Interviewer: The target is the membrane-bound lysozyme-inhibitor of c-type lysozyme from an unclassified Synechococcus, possibly one domain of it: MSYRCSGGEQLEATYYELRDRSLAFVRLRLPDGRQLTLPQIASASGARFSADRELTWWIKGNSGFLQQRDSEGEWRVTLKDCDSVV

The starting nanobody, numbered sequentially, is: QVQLVESGGGLVQAGGSLRLSCTASGRTSGIVLVAWFRQAPGKERDRVSAIDIEYGLTWYHDSVKGRFTISRDNAKNTVYLQMNSLKPEDTAVYYCAAVQLPPENSLLFSDYWGQGTQVTVSS

The two are predicted to dock like this:
């Protein structure tokens, strides 16, 4: 799944789930070239994939955004309005 | 093609510490995520912690945050779970699982599980 964000950034995501559904995860290629593997965590809406102290990829429908912790521990949206492209 | 072996479980008093190890052998190239799970008698298996192998990014269940630390030593193909300030409710069989992605950029993956190691915390 490819996404384009409002700043023109591109992000690739592949979604996986184990057969017993004990773990879902995303393989995420960030605009800076890093490829991360993040577990899905509980979410009231959509799906959320997170490393607790670093970053969260949050999707709902065909849209998503990336949050990252700053040096003071506050979550900041660093990629926003990311829409899937065919 | 990958075998996982857990070690480090045992009996410990509340407030104590244990360090679990999960060592992978075989064709370990392409392992991208390792997770620890636990299952207490009469309960569903719960996810405890996970680590991204390449960058070392971590996740923890709320019930263990601040007490448990997951880490990896890629040179030894080993993931550790350091468990501090143990409580009786931490008593469970602990399992590690590894996810391996093939190099051909496929939607396929393989998952592997260890045999489990018993952790018993007495009051």

Designer: Every structure and binding effect here is computed, and none is measured.

Interviewer: The first mutant changes the binder's T to A at position 58, in CDR2. T58 makes a backbone-to-backbone hydrogen bond with target D52. What happens?

Designer: Predicted binding is essentially unchanged, so the starting design remains the parent. A58 keeps the bond, which needs no particular side chain.

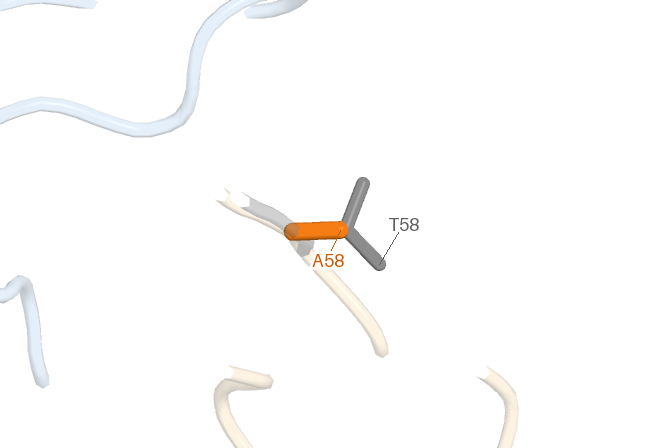
T to A at position 58, with no target residue near enough to draw; close-ups show old side chains gray, new ones orange and target residues blue. Dashes in these pictures mark polar contacts in a single prediction; some don't hold up in repeat predictions, and the text doesn't count them.

Interviewer: What about D to N at position 52? This CDR2 aspartate hydrogen-bonds to the backbone of target T37.

Designer: That is expected to hurt. N52 keeps the bond, but binder Y55 loses target Q35 and binder F109 loses target E17. A charged carboxylate may be the better partner for that backbone.

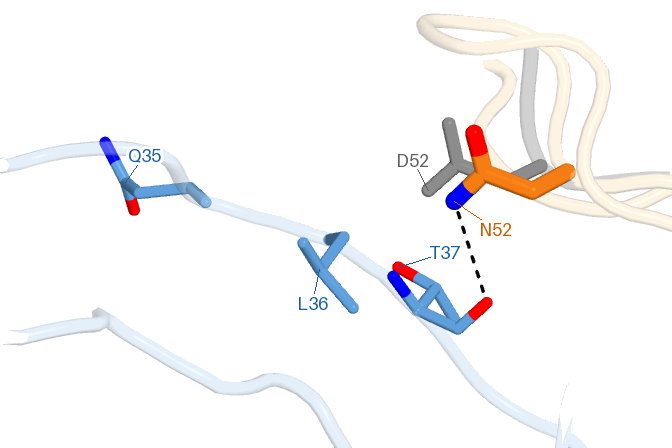
D to N at position 52, with target Q35, L36 and T37.

Interviewer: In CDR3, D111 rests against target L18. Suppose we change D to W at position 111?

Designer: The mutant is less likely to bind, by the model. W111 still touches L18, while binder F109 loses target E17. A bulky ring probably suits this largely charged target loop poorly.

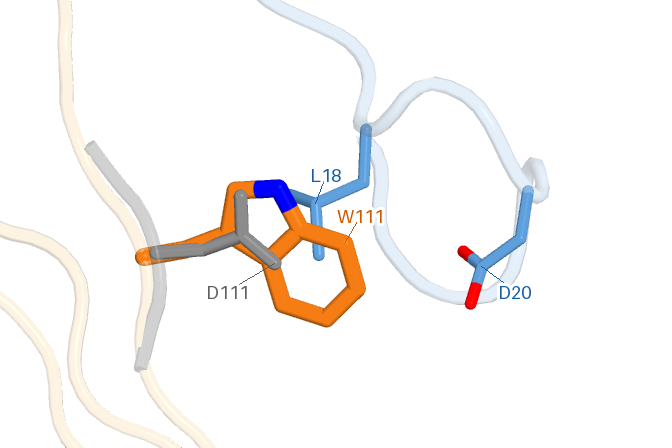
D to W at position 111, with target L18 and D20.

Interviewer: And F to E at position 109? This CDR3 ring lies against target Y16, E17 and L18.

Designer: Affinity is expected to fall. E109 retains only Y16. Binder R45 gains a salt bridge to target D20, but that apparently cannot make up for putting a charge on a hydrophobic patch.

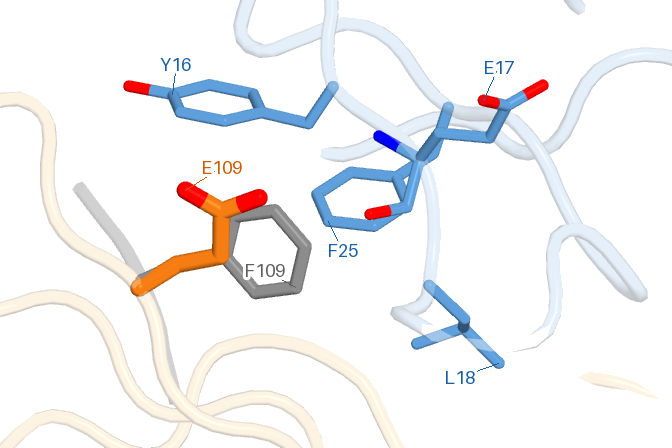
F to E at position 109, with target Y16, E17, L18 and F25.

Interviewer: Also in CDR3, L101 touches target Y16 and R27. How does L to P at position 101 fare?

Designer: It is expected to reduce affinity. P101 has no lasting target contact, and binder E54 loses its salt bridge to R27. Proline likely lacks leucine's reach and may reshape the loop.

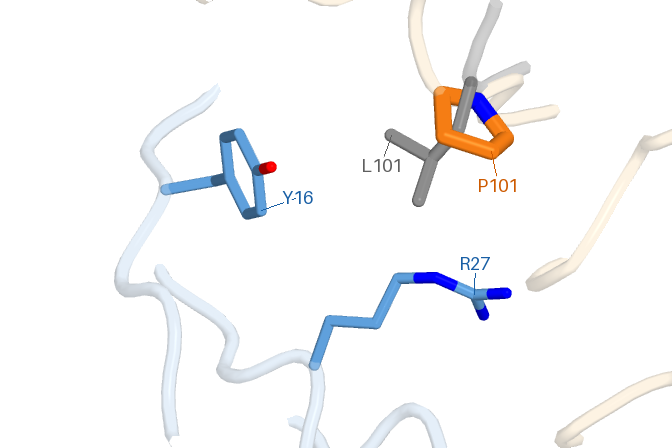
L to P at position 101, with target Y16 and R27.

Interviewer: Now combine D to N at position 52 with F to P at position 109. The old residues meet target T37 and the Y16 to L18 stretch, respectively.

Designer: Together they are expected to hurt badly. N52 keeps its bond, while P109 touches target Y16 and F25 but leaves E17 and L18. The drop exceeds that for N52 alone, suggesting proline adds its own cost.

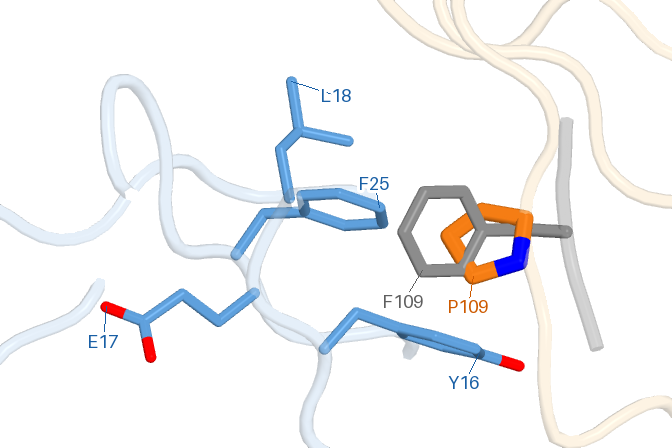
F to P at position 109, with target Y16, E17, L18 and F25.

Interviewer: Take L to H at position 33 with D to H at position 52. L33, in CDR1, contacts target F25 and T37, and binder D52 bonds to T37's backbone.

Designer: By the model, binding becomes far less likely. No reliable pose emerges, so contacts cannot explain it. Losing both a hydrophobic side chain and the aspartate beside T37 is a plausible cause.

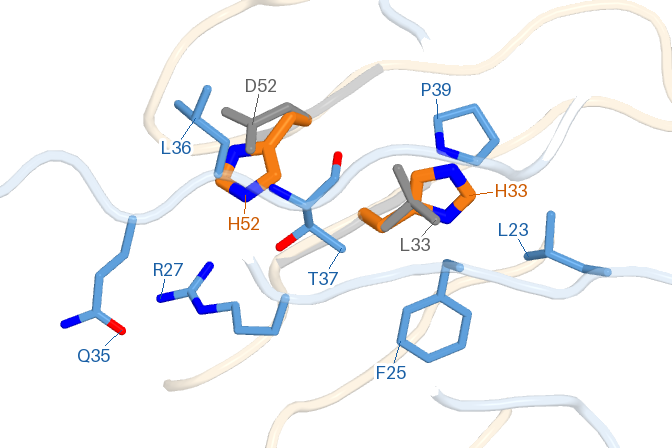
L to H at position 33 and D to H at position 52, overlaid on the parent's pose, with target F25, T37 and neighbors.

Interviewer: How about L to R at position 57 with L to V at position 101? L57, in CDR2, touches target L36, A51 and E54, and L101 touches target Y16 and R27.

Designer: A large loss of affinity is expected. Both new residues keep those partners, and R57 forms a salt bridge with target E54, but it also approaches the positive target R34. Binder E54 loses its bridge to R27. Repulsion may contribute, though neither change is isolated.

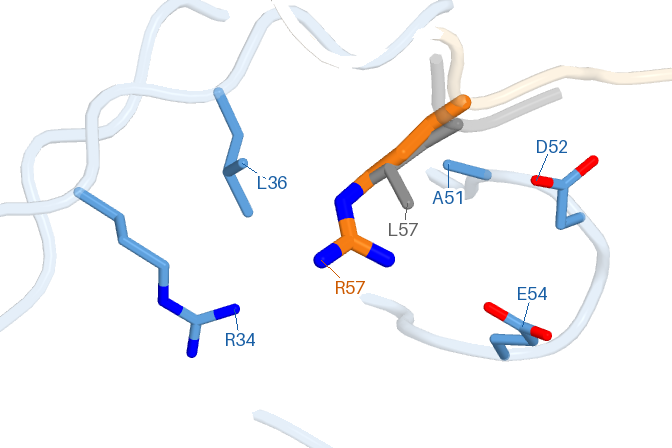
L to R at position 57, with target R34, L36, A51, D52 and E54.

Interviewer: Consider L to K at position 57 with T to F at position 58. These residues meet the same L36 patch and the backbone of target D52, respectively.

Designer: This pair is expected to hurt greatly. K57 bridges to target E54 but leaves L36. F58 keeps the backbone bond and leans on target D52, which loses its contacts with binder W59 and Y60. Lost hydrophobic contact or crowding could be responsible.

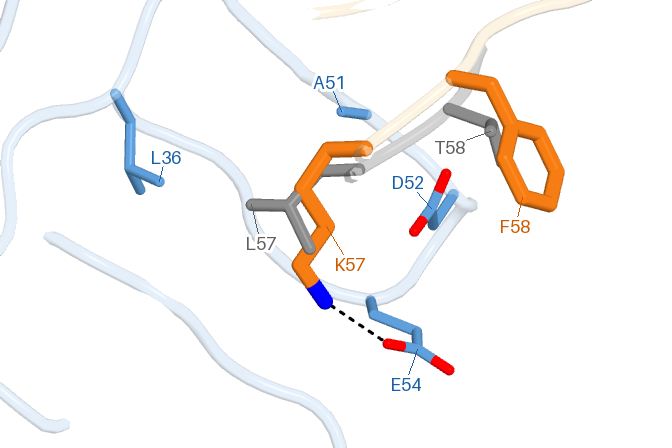
L to K at position 57 and T to F at position 58, with target L36, A51, D52 and E54.

Interviewer: What does D to E at position 111 do, where the aspartate touches target L18?

Designer: It is expected to help, and this mutant becomes the parent. E111 keeps L18 and adds a hydrogen bond to the backbone of target R19. Binder R45 also bridges to target D20. The extra methylene probably brings the carboxylate within bonding reach.

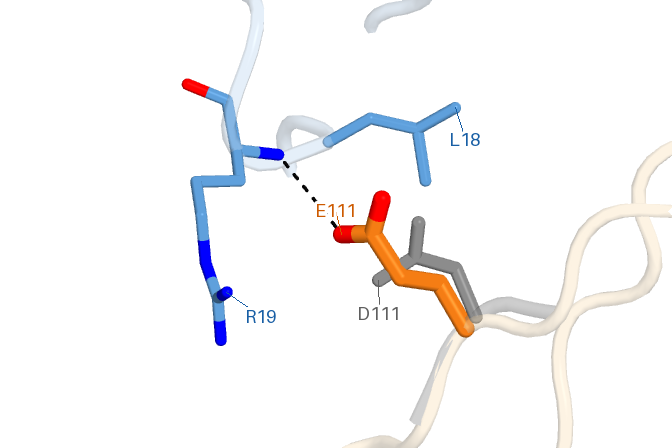
D to E at position 111, with target L18 and R19.

Interviewer: In CDR2, Y55 lies against target R34 and L36. What about Y to L at position 55?

Designer: The model sees no real difference, so Y55 stays. Leucine reaches the same residues, suggesting that nonpolar bulk suffices here without a ring or hydroxyl.

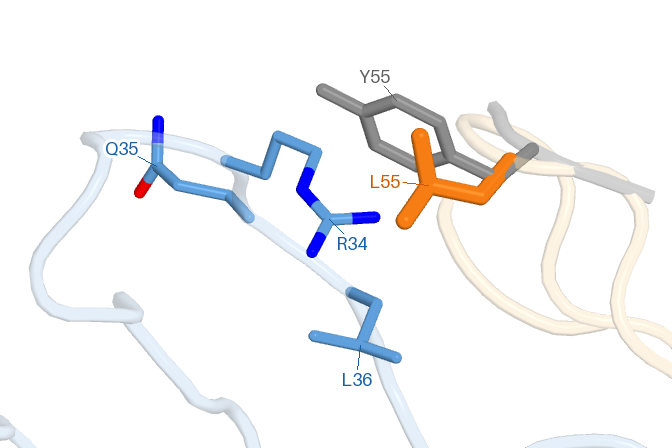
Y to L at position 55, with target R34, Q35 and L36.

Interviewer: And Y to S at position 55 with L to E at position 101? Y55 covers target R34 and L36, and L101 covers target Y16 and R27.

Designer: Expected affinity drops. S55 only grazes L36, and E101 forms a salt bridge with R27 but gives up Y16. Both changes remove nonpolar surface, which the bridge apparently does not repay.

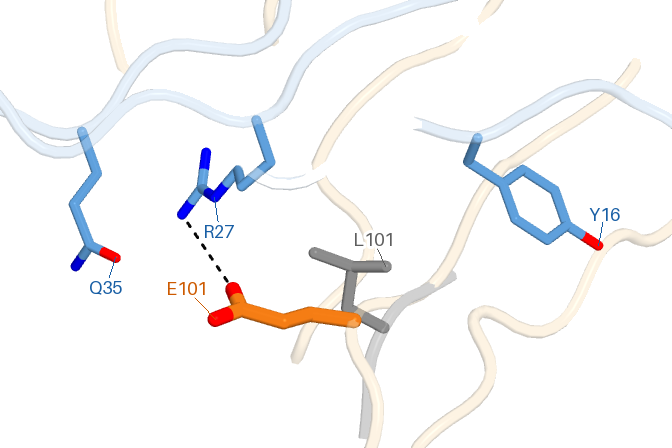
L to E at position 101, with target Y16, R27 and Q35.

Interviewer: Take W to Q at position 59 with S to P at position 106. W59, in CDR2, contacts target P39, I41 and D52. In CDR3, the S106 backbone hydrogen-bonds to target Y16.

Designer: The pair is expected to enhance affinity, and both enter the parent. The new residues keep those contacts, while others disappear, including binder K65's salt bridge to target D52. Contacts therefore don't explain the gain. Proline may steady CDR3, but either change could be responsible.

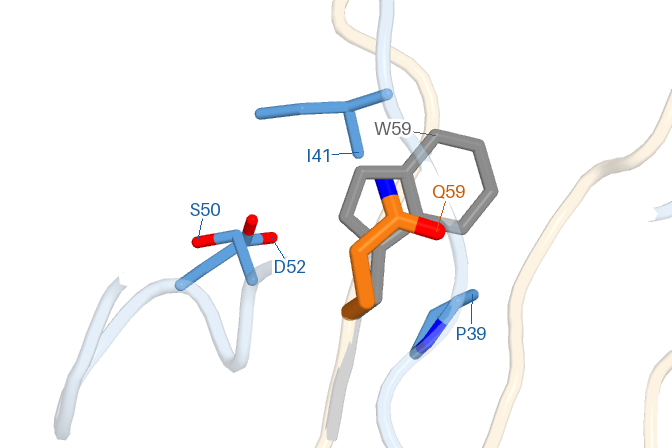
W to Q at position 59, with target P39, I41, S50 and D52.

Interviewer: What of L to F at position 33 with D to E at position 52? L33 meets target F25 and T37, and binder D52 bonds to T37's backbone.

Designer: That mutant is less likely to bind, by the model. F33 keeps T37 but trades F25 for target L23 and P39. E52 touches T37 without the hydrogen bond. The larger side chains may fit this spot poorly.

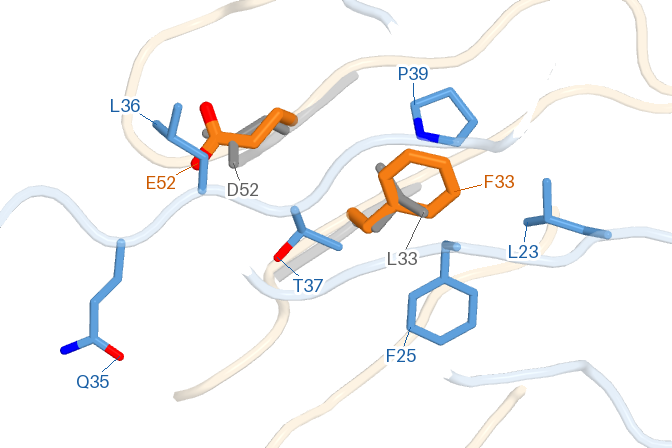
L to F at position 33 and D to E at position 52, with target L23, F25, T37, P39 and neighbors.

Interviewer: How does T to A at position 58 fare in this parent, where T58 still bonds to the backbone of target D52?

Designer: It is again predicted to be neutral, and T58 stays. Alanine preserves the bond, so the threonine side chain seems to contribute little.

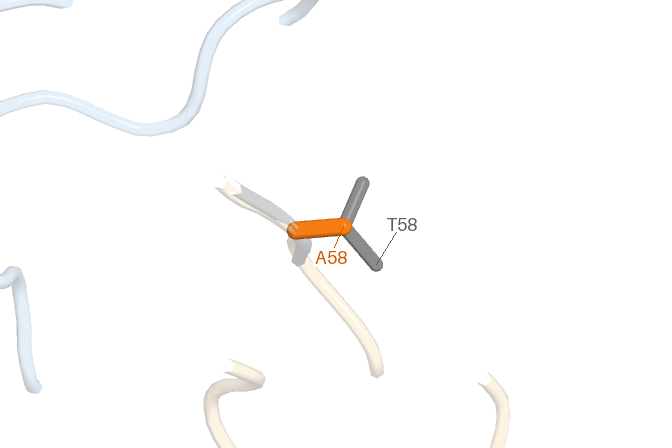
T to A at position 58, with no target residue near enough to draw.

Interviewer: Suppose we change D to W at position 52 and E to L at position 111. Those acids bond to the backbones of target T37 and R19, and E111 also touches target L18.

Designer: Affinity is expected to fall sharply, and the model finds no trustworthy pose. Neither new side chain can accept a hydrogen bond as a carboxylate does, which may explain it, but their shares are unknown.

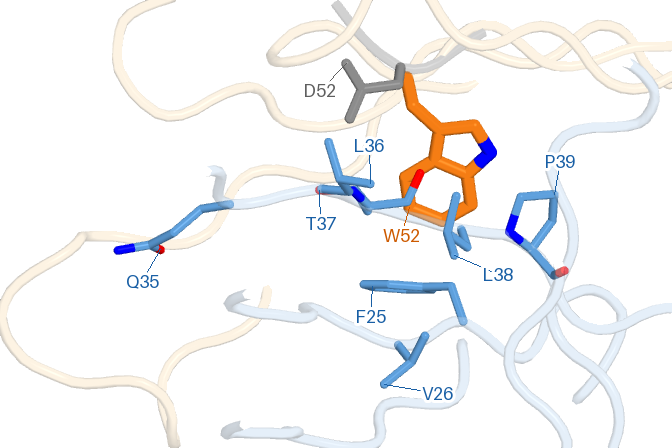
D to W at position 52, overlaid on the parent's pose, with target F25, T37, P39 and neighbors.

Interviewer: And L to I at position 33 with F to M at position 109? L33 touches target F25 and T37, and F109 now touches target Y16 and L18.

Designer: They are expected to help, and both are kept. Those contacts persist, while I33 adds target P39 and M109 adds target F25. Branched isoleucine and flexible methionine may fit this hydrophobic surface more closely, though neither can be credited alone.

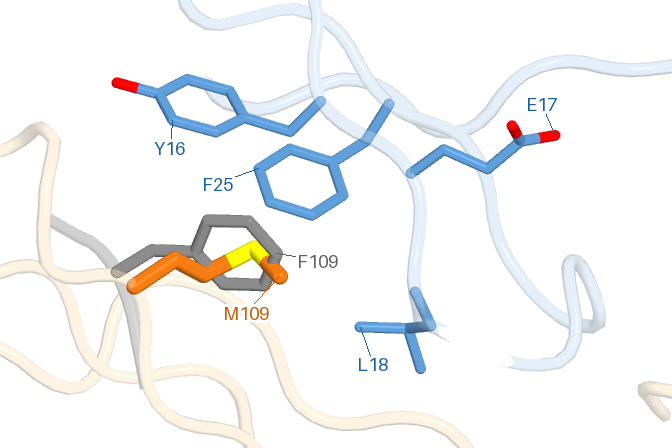
F to M at position 109, with target Y16, E17, L18 and F25.

Interviewer: Which design comes out best overall?

Designer: That one, carrying I33, Q59, P106, M109 and E111. By the model, it is far more likely to bind than the start, and its interface is confidently predicted: QVQLVESGGGLVQAGGSLRLSCTASGRTSGIVIVAWFRQAPGKERDRVSAIDIEYGLTQYHDSVKGRFTISRDNAKNTVYLQMNSLKPEDTAVYYCAAVQLPPENPLLMSEYWGQGTQVTVSS

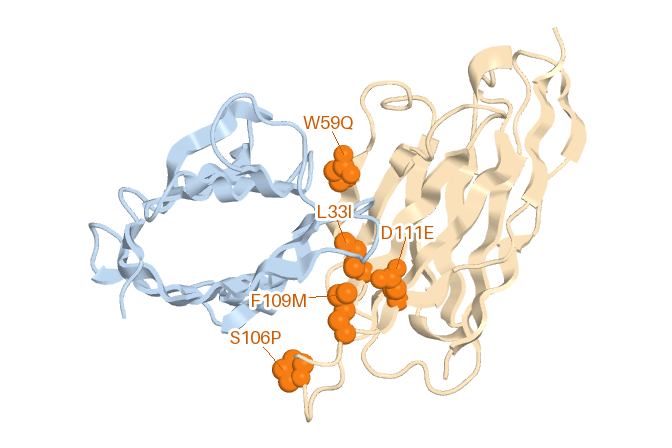
The final complex, with target pale blue, binder pale orange and side chains that differ from the start as orange spheres.

Interviewer: So what does this target want from a binder?

Designer: The predictions favor hydrophobic side chains over the target's Y16, L18, F25 and P39, supplied by binder I33, L101 and M109. Target L36 is covered by binder L57 and by tyrosine or leucine at 55. They also favor acids of the right length facing target backbone: aspartate at binder 52 for T37, and glutamate at 111 for R19. Binder 58 and 60 hold target D52 through their backbones, so threonine or alanine serves at 58. Q59 and P106 are favored as a pair.

They argue against replacing binder D52, putting tryptophan at 111, or putting proline at 101 or 109. They also disfavor trading hydrophobic contact for charge: every mutant with a charged residue at 57, 101 or 109 is predicted to bind less well, even when it gains a salt bridge.